# Reading substitutions in a minibinder against a Mesorhizobium helix-turn-helix protein

The surface this binder covered was a set of helices and connecting loops, with hydrophobic side chains and histidines beside a run of positively charged residues. It belongs to a helix-turn-helix domain-containing protein from an unclassified Mesorhizobium, and the sequence may be just one domain of that protein.

Target: MEKAFGRFVRERREARRLNRAQMGTMVGLHETIFARYERAFSKLHATRLVHVCEILDCSPIEMIHFAAPHFFGQNRQEADDKLKLILRVLDMPASSASGLLNLVEGLAGANAGDDPGDR

Starting binder, 94 residues: SPEERAELRELLEDFYAAGALTDEVLRALAAGDPLAVKDALQEWMREQFAAGRYNERDEIKNAIIDLYLDEFAGEPLDEEDREILAELRRQYNQ

Predicted complex (target, then binder):
């Protein structure tokens, strides 16, 4: 939902103790243009979204979870747990992420009865 | 409007003369891709701020261009955006 996306941006900015002028300067925009995105998130294009997330020290995945948690689970607990897992994976060294991926794919393949090499 | 289009052209020419826009970026705009201009100006403004060359007038000009590019690319400005644009234009012309 558009309002939820804008609220996420505003709340994360405020948590970082940044006003809209400071945020605008860091993004390369006039503060009224930045404020426009908090009000009407749908006007924000992808490259600017990336810069906003970089400045707010958050992942775009956190924003989607806030606005549309149903992509992450059928209830609040599941959606929150899956977000936490995703964020942990994003912070992993490459070798640890590869090892975890192999483990997870092995569990999924156990139910298929197929050659594991086909995964 | 013709007046707004003339103002957009003038503002783009100012940034081109300042080195913020290249021929390639302006060709992309002419081919129907306004995002190339938006991205170039945003990056140039970040470079100016990082270099300690804060310039409120350039910031206002960029904001006006940003709104005009939305309008002319088929994203109509709502009433709140029109009020923002009107105020930015007043500030720029002072």

Binder helix 3 lay along target T25, V27, G28, H45 and R48, while helices 4 and 5 faced target H30, I33, R36, R39 and K43. Every structure and outcome here was computed, and nobody measured binding. Each mutant was built on the current lead and compared with it.

## 1. A63R

A63R in the binder was predicted to weaken binding severely. The alanine, on helix 4, had packed against target H30 and I33, and with arginine the binder could not be placed reliably. A long, charged side chain probably did not fit where a methyl group had sat. The starting design remained the current lead.

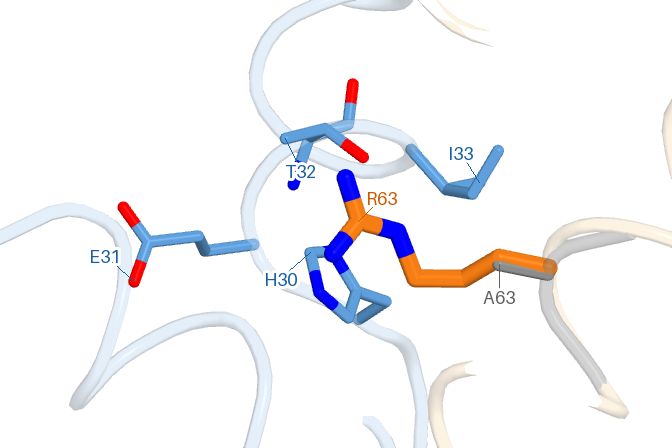
A63R laid onto the earlier pose near target H30 and I33, with the old side chain gray, the new one orange and target residues blue. The close-ups each come from a single predicted structure, whose polar contacts are dashed; the text goes by what most predictions agree on, which may be fewer bonds.

## 2. N62R+A63V

The N62R+A63V variant was thought to leave the binder far less able to bind, and it was dropped. On helix 4, N62 had only grazed target G28, while A63 sat against target H30 and I33. No dependable complex emerged. Branched valine may have crowded that spot, or arginine may have been repelled by nearby target R48; the pair could not separate these explanations.

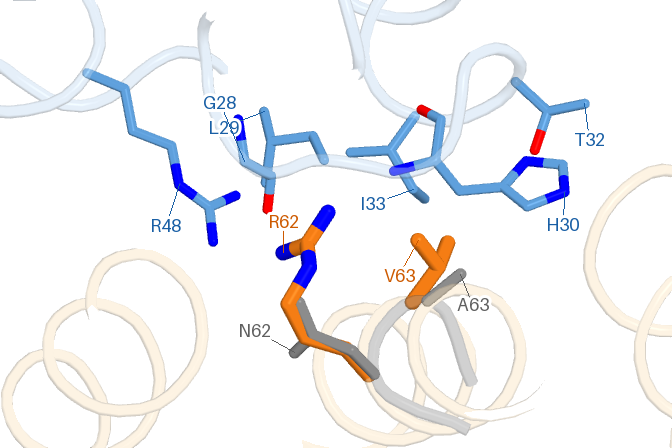
N62R+A63V laid onto the earlier pose near target G28, H30, I33 and R48.

## 3. L77G

With L77G, the modelled complex seemed more loosely bound, so leucine stayed. This loop residue had only brushed target R36, yet the mutant's placement became uncertain. So faint a contact hardly explained that. My guess is that glycine loosened the loop leading into helix 5 and its acidic side chains.

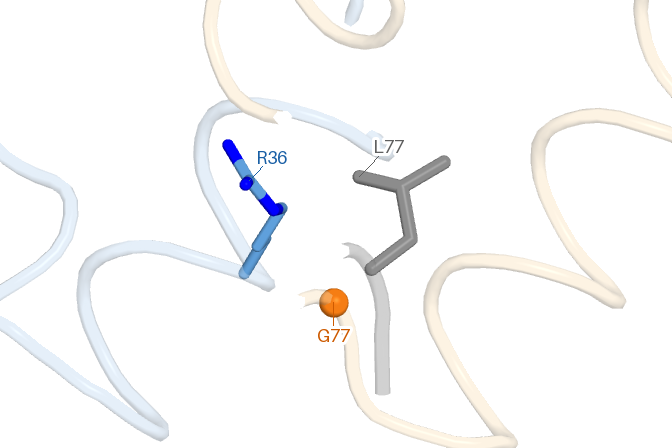
L77G beside target R36.

## 4. L67W+L77A

If I had to sum up the prediction for L67W+L77A, it'd be much worse. L67 on helix 4 had packed against target I33 and R36, with loop residue L77 at the fringe of that arginine. The mutant had no trustworthy binding position and was discarded. Tryptophan may have been too bulky, though shortening L77 could also have hurt, as L77G suggested.

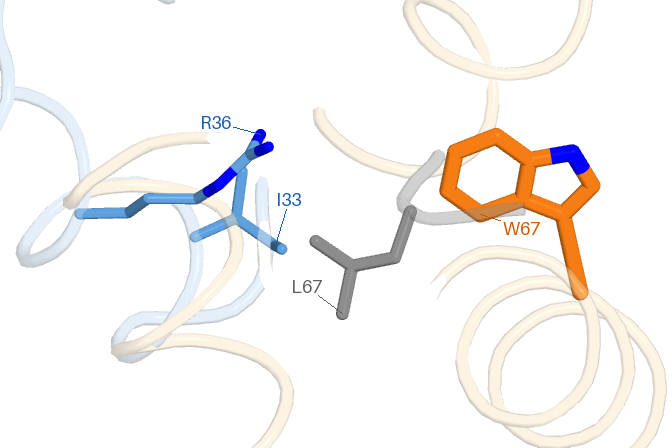
L67W laid onto the earlier pose near target I33 and R36.

## 5. R46L+A63V

R46L+A63V was computed to weaken binding sharply and was not kept. R46 on helix 3 had packed against target V27 and hydrogen-bonded to target H51, a bond leucine's side chain cannot make. Valine again replaced the alanine facing target H30 and I33. The binder's position was unresolved, and although both A63V mutants had fared badly, neither isolated that substitution.

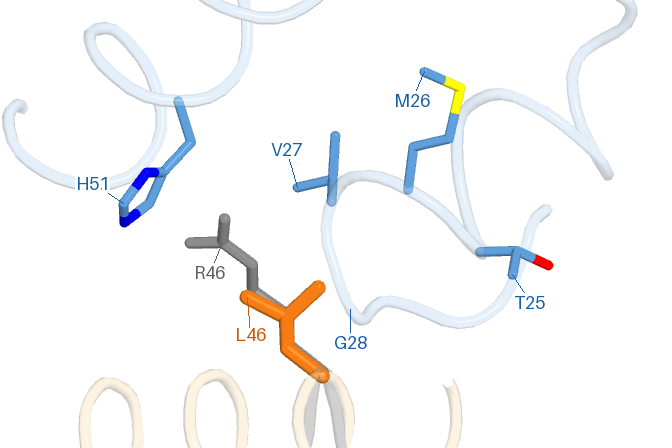
R46L laid onto the earlier pose near target V27 and H51.

## 6. L88K

The L88K variant was expected to leave the binder much less able to bind. L88 on helix 5 had rested against target H30, and with lysine no convincing arrangement was found. The substitution removed a branched hydrophobic surface and brought positive charge toward an already basic face, either of which could have been costly. Leucine was retained.

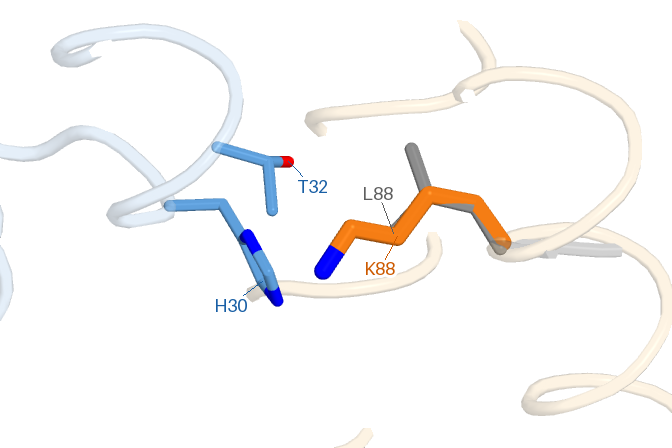
L88K laid onto the earlier pose near target H30 and T32.

## 7. D70H

With D70H, the predicted complex seemed far more loosely bound. D70 on helix 4 had formed a salt bridge with target R36, and the mutant could not be docked with confidence. Histidine is bulkier and usually neutral, so losing the charge pairing was the likely cause. The starting design was still the current lead.

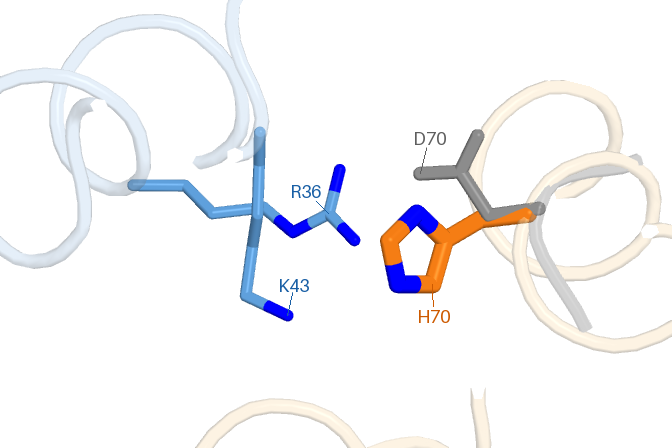
D70H laid onto the earlier pose near target R36 and K43.

## 8. L35I+E59N

In a word, the prediction for L35I+E59N was better. On helix 3, isoleucine packed against target H45 as leucine had. On helix 4, E59 had simply leaned on target H30, whereas asparagine also hydrogen-bonded to its backbone. A backbone hydrogen bond appeared between binder K38 and target R48 too.

Asparagine's amide can donate as well as accept hydrogen bonds, which may have suited the exposed target loop, but neither substitution was tested alone. The pair became the current lead.

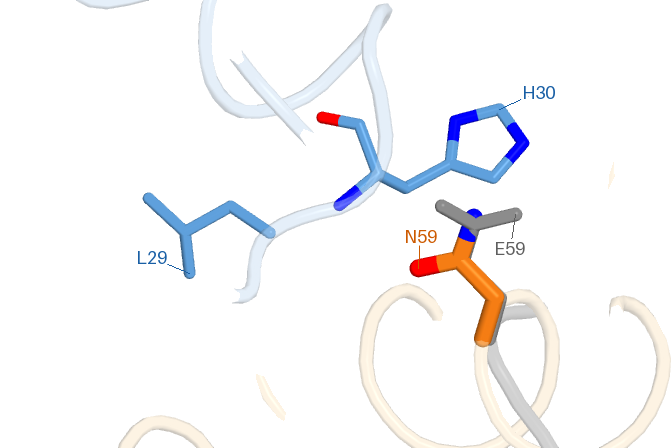
E59N beside target L29 and H30.

## 9. R46I+D81Q

R46I+D81Q in the binder was predicted to weaken binding greatly and was set aside. R46 had contacted target V27 and H51, while D81 on helix 5 had made salt bridges with target R36 and R39. Isoleucine removed a hydrogen-bonding group and glutamine removed a negative charge. With no reliable complex to inspect, either loss was a plausible cause.

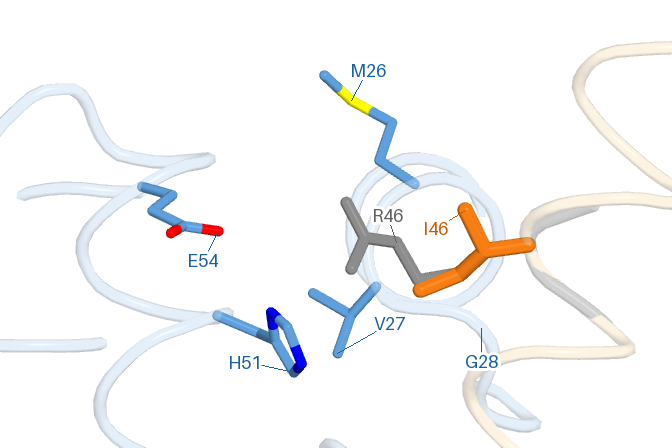
R46I laid onto the earlier pose near target V27 and H51.

## 10. F49Y+I60L

The F49Y+I60L variant was thought to leave the binder better able to bind, and it became the current lead. Tyrosine on helix 3 kept phenylalanine's packing against target T25, and position 60 on helix 4 still only skimmed target H30.

The new contacts lay elsewhere. Binder E56 hydrogen-bonded to target H30, binder N62 bonded to the backbone of target G28, and binder I84 packed against target R36. The pair may have subtly reseated the helices, though I could not credit either substitution individually.

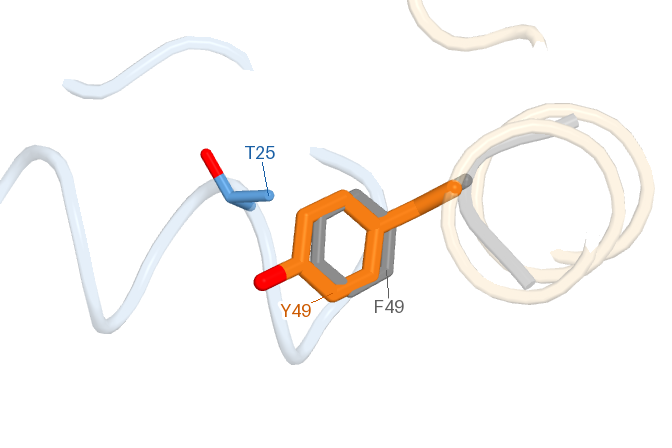
F49Y beside target T25.

## 11. I35V+L88V

With I35V+L88V, the computed complex seemed much more loosely bound, and both substitutions were discarded. V35 still packed against target H45, but V88 only grazed target H30 and T32, where leucine had packed against the histidine. Binder K38 gained packing with target R48. Valine looked too short at 88, although that modest change did not fully explain so large a drop.

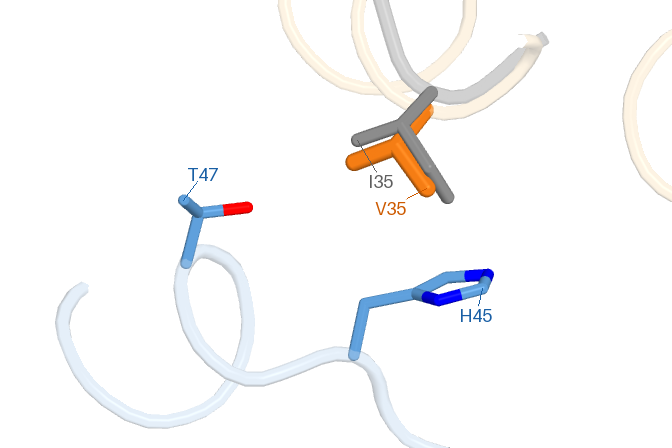
I35V beside target H45 and T47.

## 12. N62D+D81E

My summary of the prediction for N62D+D81E would be far worse. N62 had hydrogen-bonded to the backbone of target G28, and D81 had paired with target R36 and K43. The mutant gave no credible binding arrangement and was dropped.

Both substitutions looked conservative, but aspartate lacks asparagine's donor group and glutamate holds its charge farther out. Extra negative charge was evidently no guarantee, even against this basic surface.

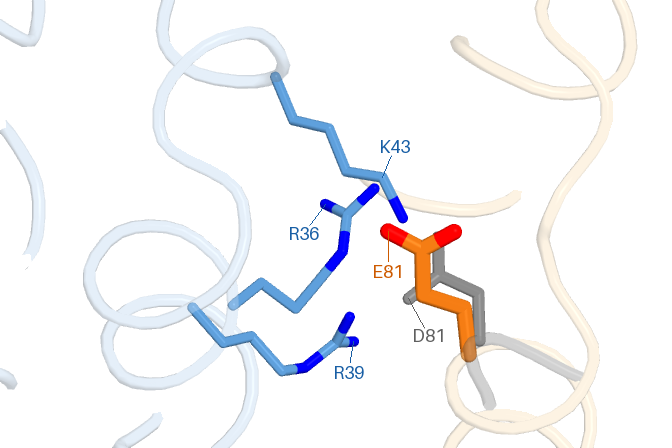
D81E laid onto the earlier pose near target R36, R39 and K43.

## 13. K38R+A63S

K38R+A63S was modelled as weakening binding, so the current lead stood. On helix 3, arginine kept lysine's packing against target H45 and added a hydrogen bond to it, while remaining near the like-charged target R48. Serine traded alanine's packing against target H30 and I33 for a bond to the H30 backbone.

Binder Y49 and N59 gained packing along target M26, G28 and L29. However, binder I35 and D39 lost their contacts with target H45, and binder Q42 lost its bond to the target V27 backbone. The new contacts apparently did not repay those displaced.

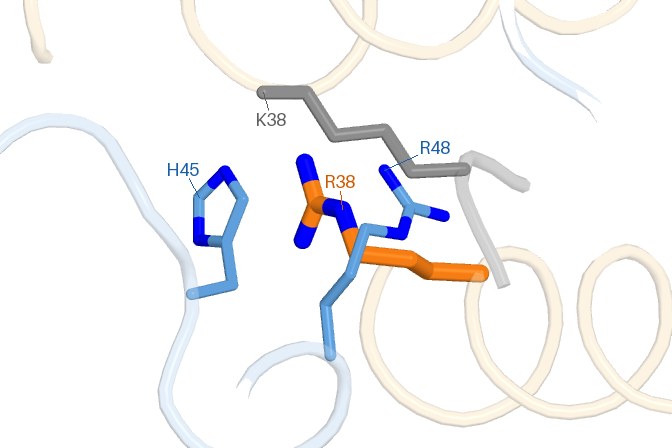
K38R beside target H45 and R48.

## 14. Q42S

The Q42S variant was expected to leave the binder better able to bind, and it became the current lead. Glutamine on helix 3 had packed against target V27, G28, L29 and R48, hydrogen-bonding to R48 and the V27 backbone. Serine kept the R48 bond and G28 packing, and bonded to the G28 backbone instead.

Binder R46 now made the bond to the target V27 backbone and packed against target M26. The smaller side chain probably let its neighbour settle closer. Because this substitution came alone, the predicted gain could be assigned to it.

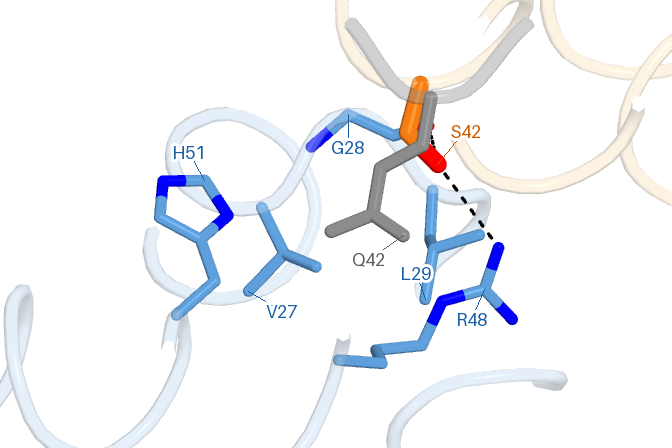
Q42S beside target V27, G28, L29 and R48.

## 15. D78F

With D78F, the modelled complex seemed more loosely bound, so aspartate stayed. This loop residue had formed a salt bridge with target K43, whereas phenylalanine found no lasting partner. Salt bridges from binder D66 to target R36 and from binder D81 to target K43 also disappeared. Binder D66, E80 and I84 gained packing against target I33, F41 and T32 respectively, which apparently could not replace the charge pairs.

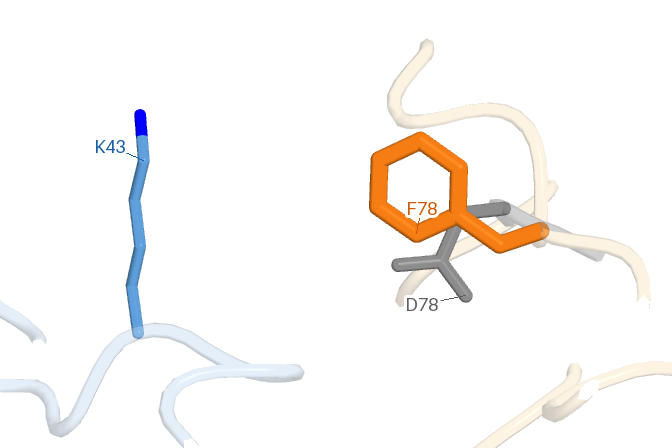
D78F beside target K43.

## 16. Y49F+L88E

The one-word prediction for Y49F+L88E was worse, and neither substitution was kept. Phenylalanine still packed against target T25 and also reached target G28. Glutamate exchanged leucine's packing against target H30 for a hydrogen bond to target T32.

Binder D81 gained a salt bridge with target R39, but binder D66 and I84 lost their contacts with target R36, and binder S42 lost its bond to the target G28 backbone. The result fitted a preference for leucine at 88, though reverting position 49 may have contributed.

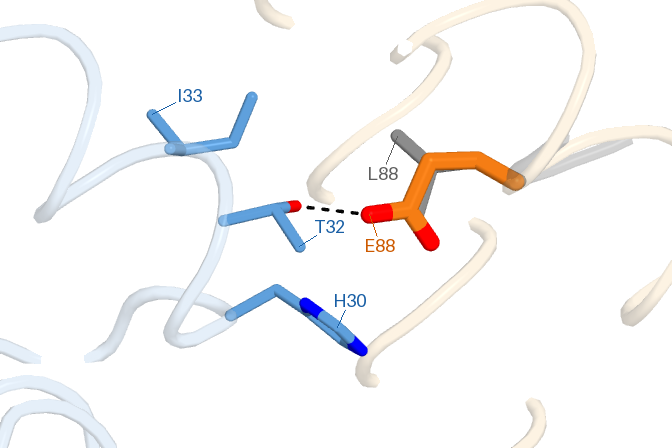
L88E beside target H30, T32 and I33.

## 17. D39H+E80K

D39H+E80K in the binder was predicted to weaken binding substantially and was dropped. D39 on helix 3 had hydrogen-bonded to target H45 and T47; histidine merely packed against T47. On helix 5, lysine still lay against target R39 but put a like charge where glutamate had made a salt bridge.

Binder D66 gained a hydrogen bond to target Y37, and binder D81 gained contacts with target R36 and R39. Binder R46 lost its bond to the target V27 backbone, and binder I84 its packing against target R36. Losing either acid could have driven the decline.

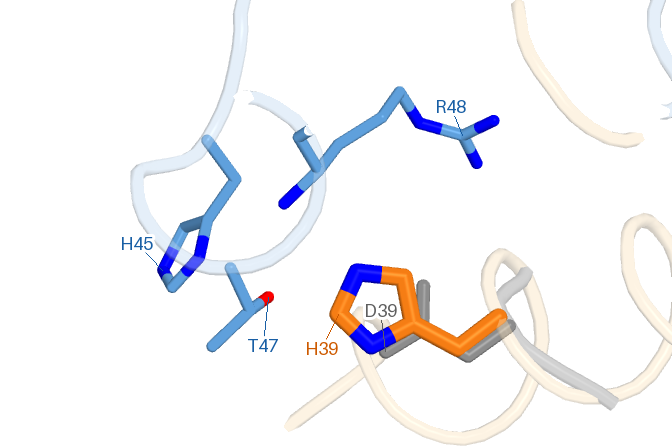
D39H beside target H45, T47 and R48.

## What this target wants

The best design was the current lead from mutant 14, carrying L35I+Q42S+F49Y+E59N+I60L. It had a confidently modelled interface and was predicted to bind far better than the start.

Final binder: SPEERAELRELLEDFYAAGALTDEVLRALAAGDPIAVKDALSEWMREQYAAGRYNERDNLKNAIIDLYLDEFAGEPLDEEDREILAELRRQYNQ

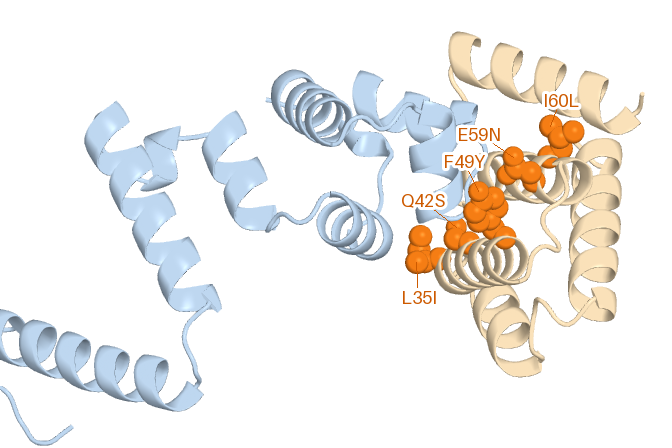
The whole final complex, with the target pale blue, the binder pale orange and side chains that differ from the start shown as orange spheres.

The predictions favored acids facing the target's basic residues: binder D66, D70, D78, E80 and D81 against target R36, R39, K43 and R48. Single substitutions supported D70 and D78 most directly.

Along the target's V27 to H30 backbone, they favored compact hydrogen-bonding side chains, namely binder S42, N59 and N62, with R46 reaching target V27 and H51. Of these, only serine was tested alone. Binder D39 supplied the hydrogen bonds to target H45 and T47.

For packing, the favored design had small A63 against target H30 and I33, L67 against target I33 and R36, and L88 against target H30. Binder I35 and aromatic Y49 covered target H45 and T25.

The predictions argued against enlarging binder position 63, replacing L88 or loop residue L77, removing the interface acids, and adding positive charge toward the basic face. Hydrophobic replacements for R46 also fared badly, though always alongside another substitution.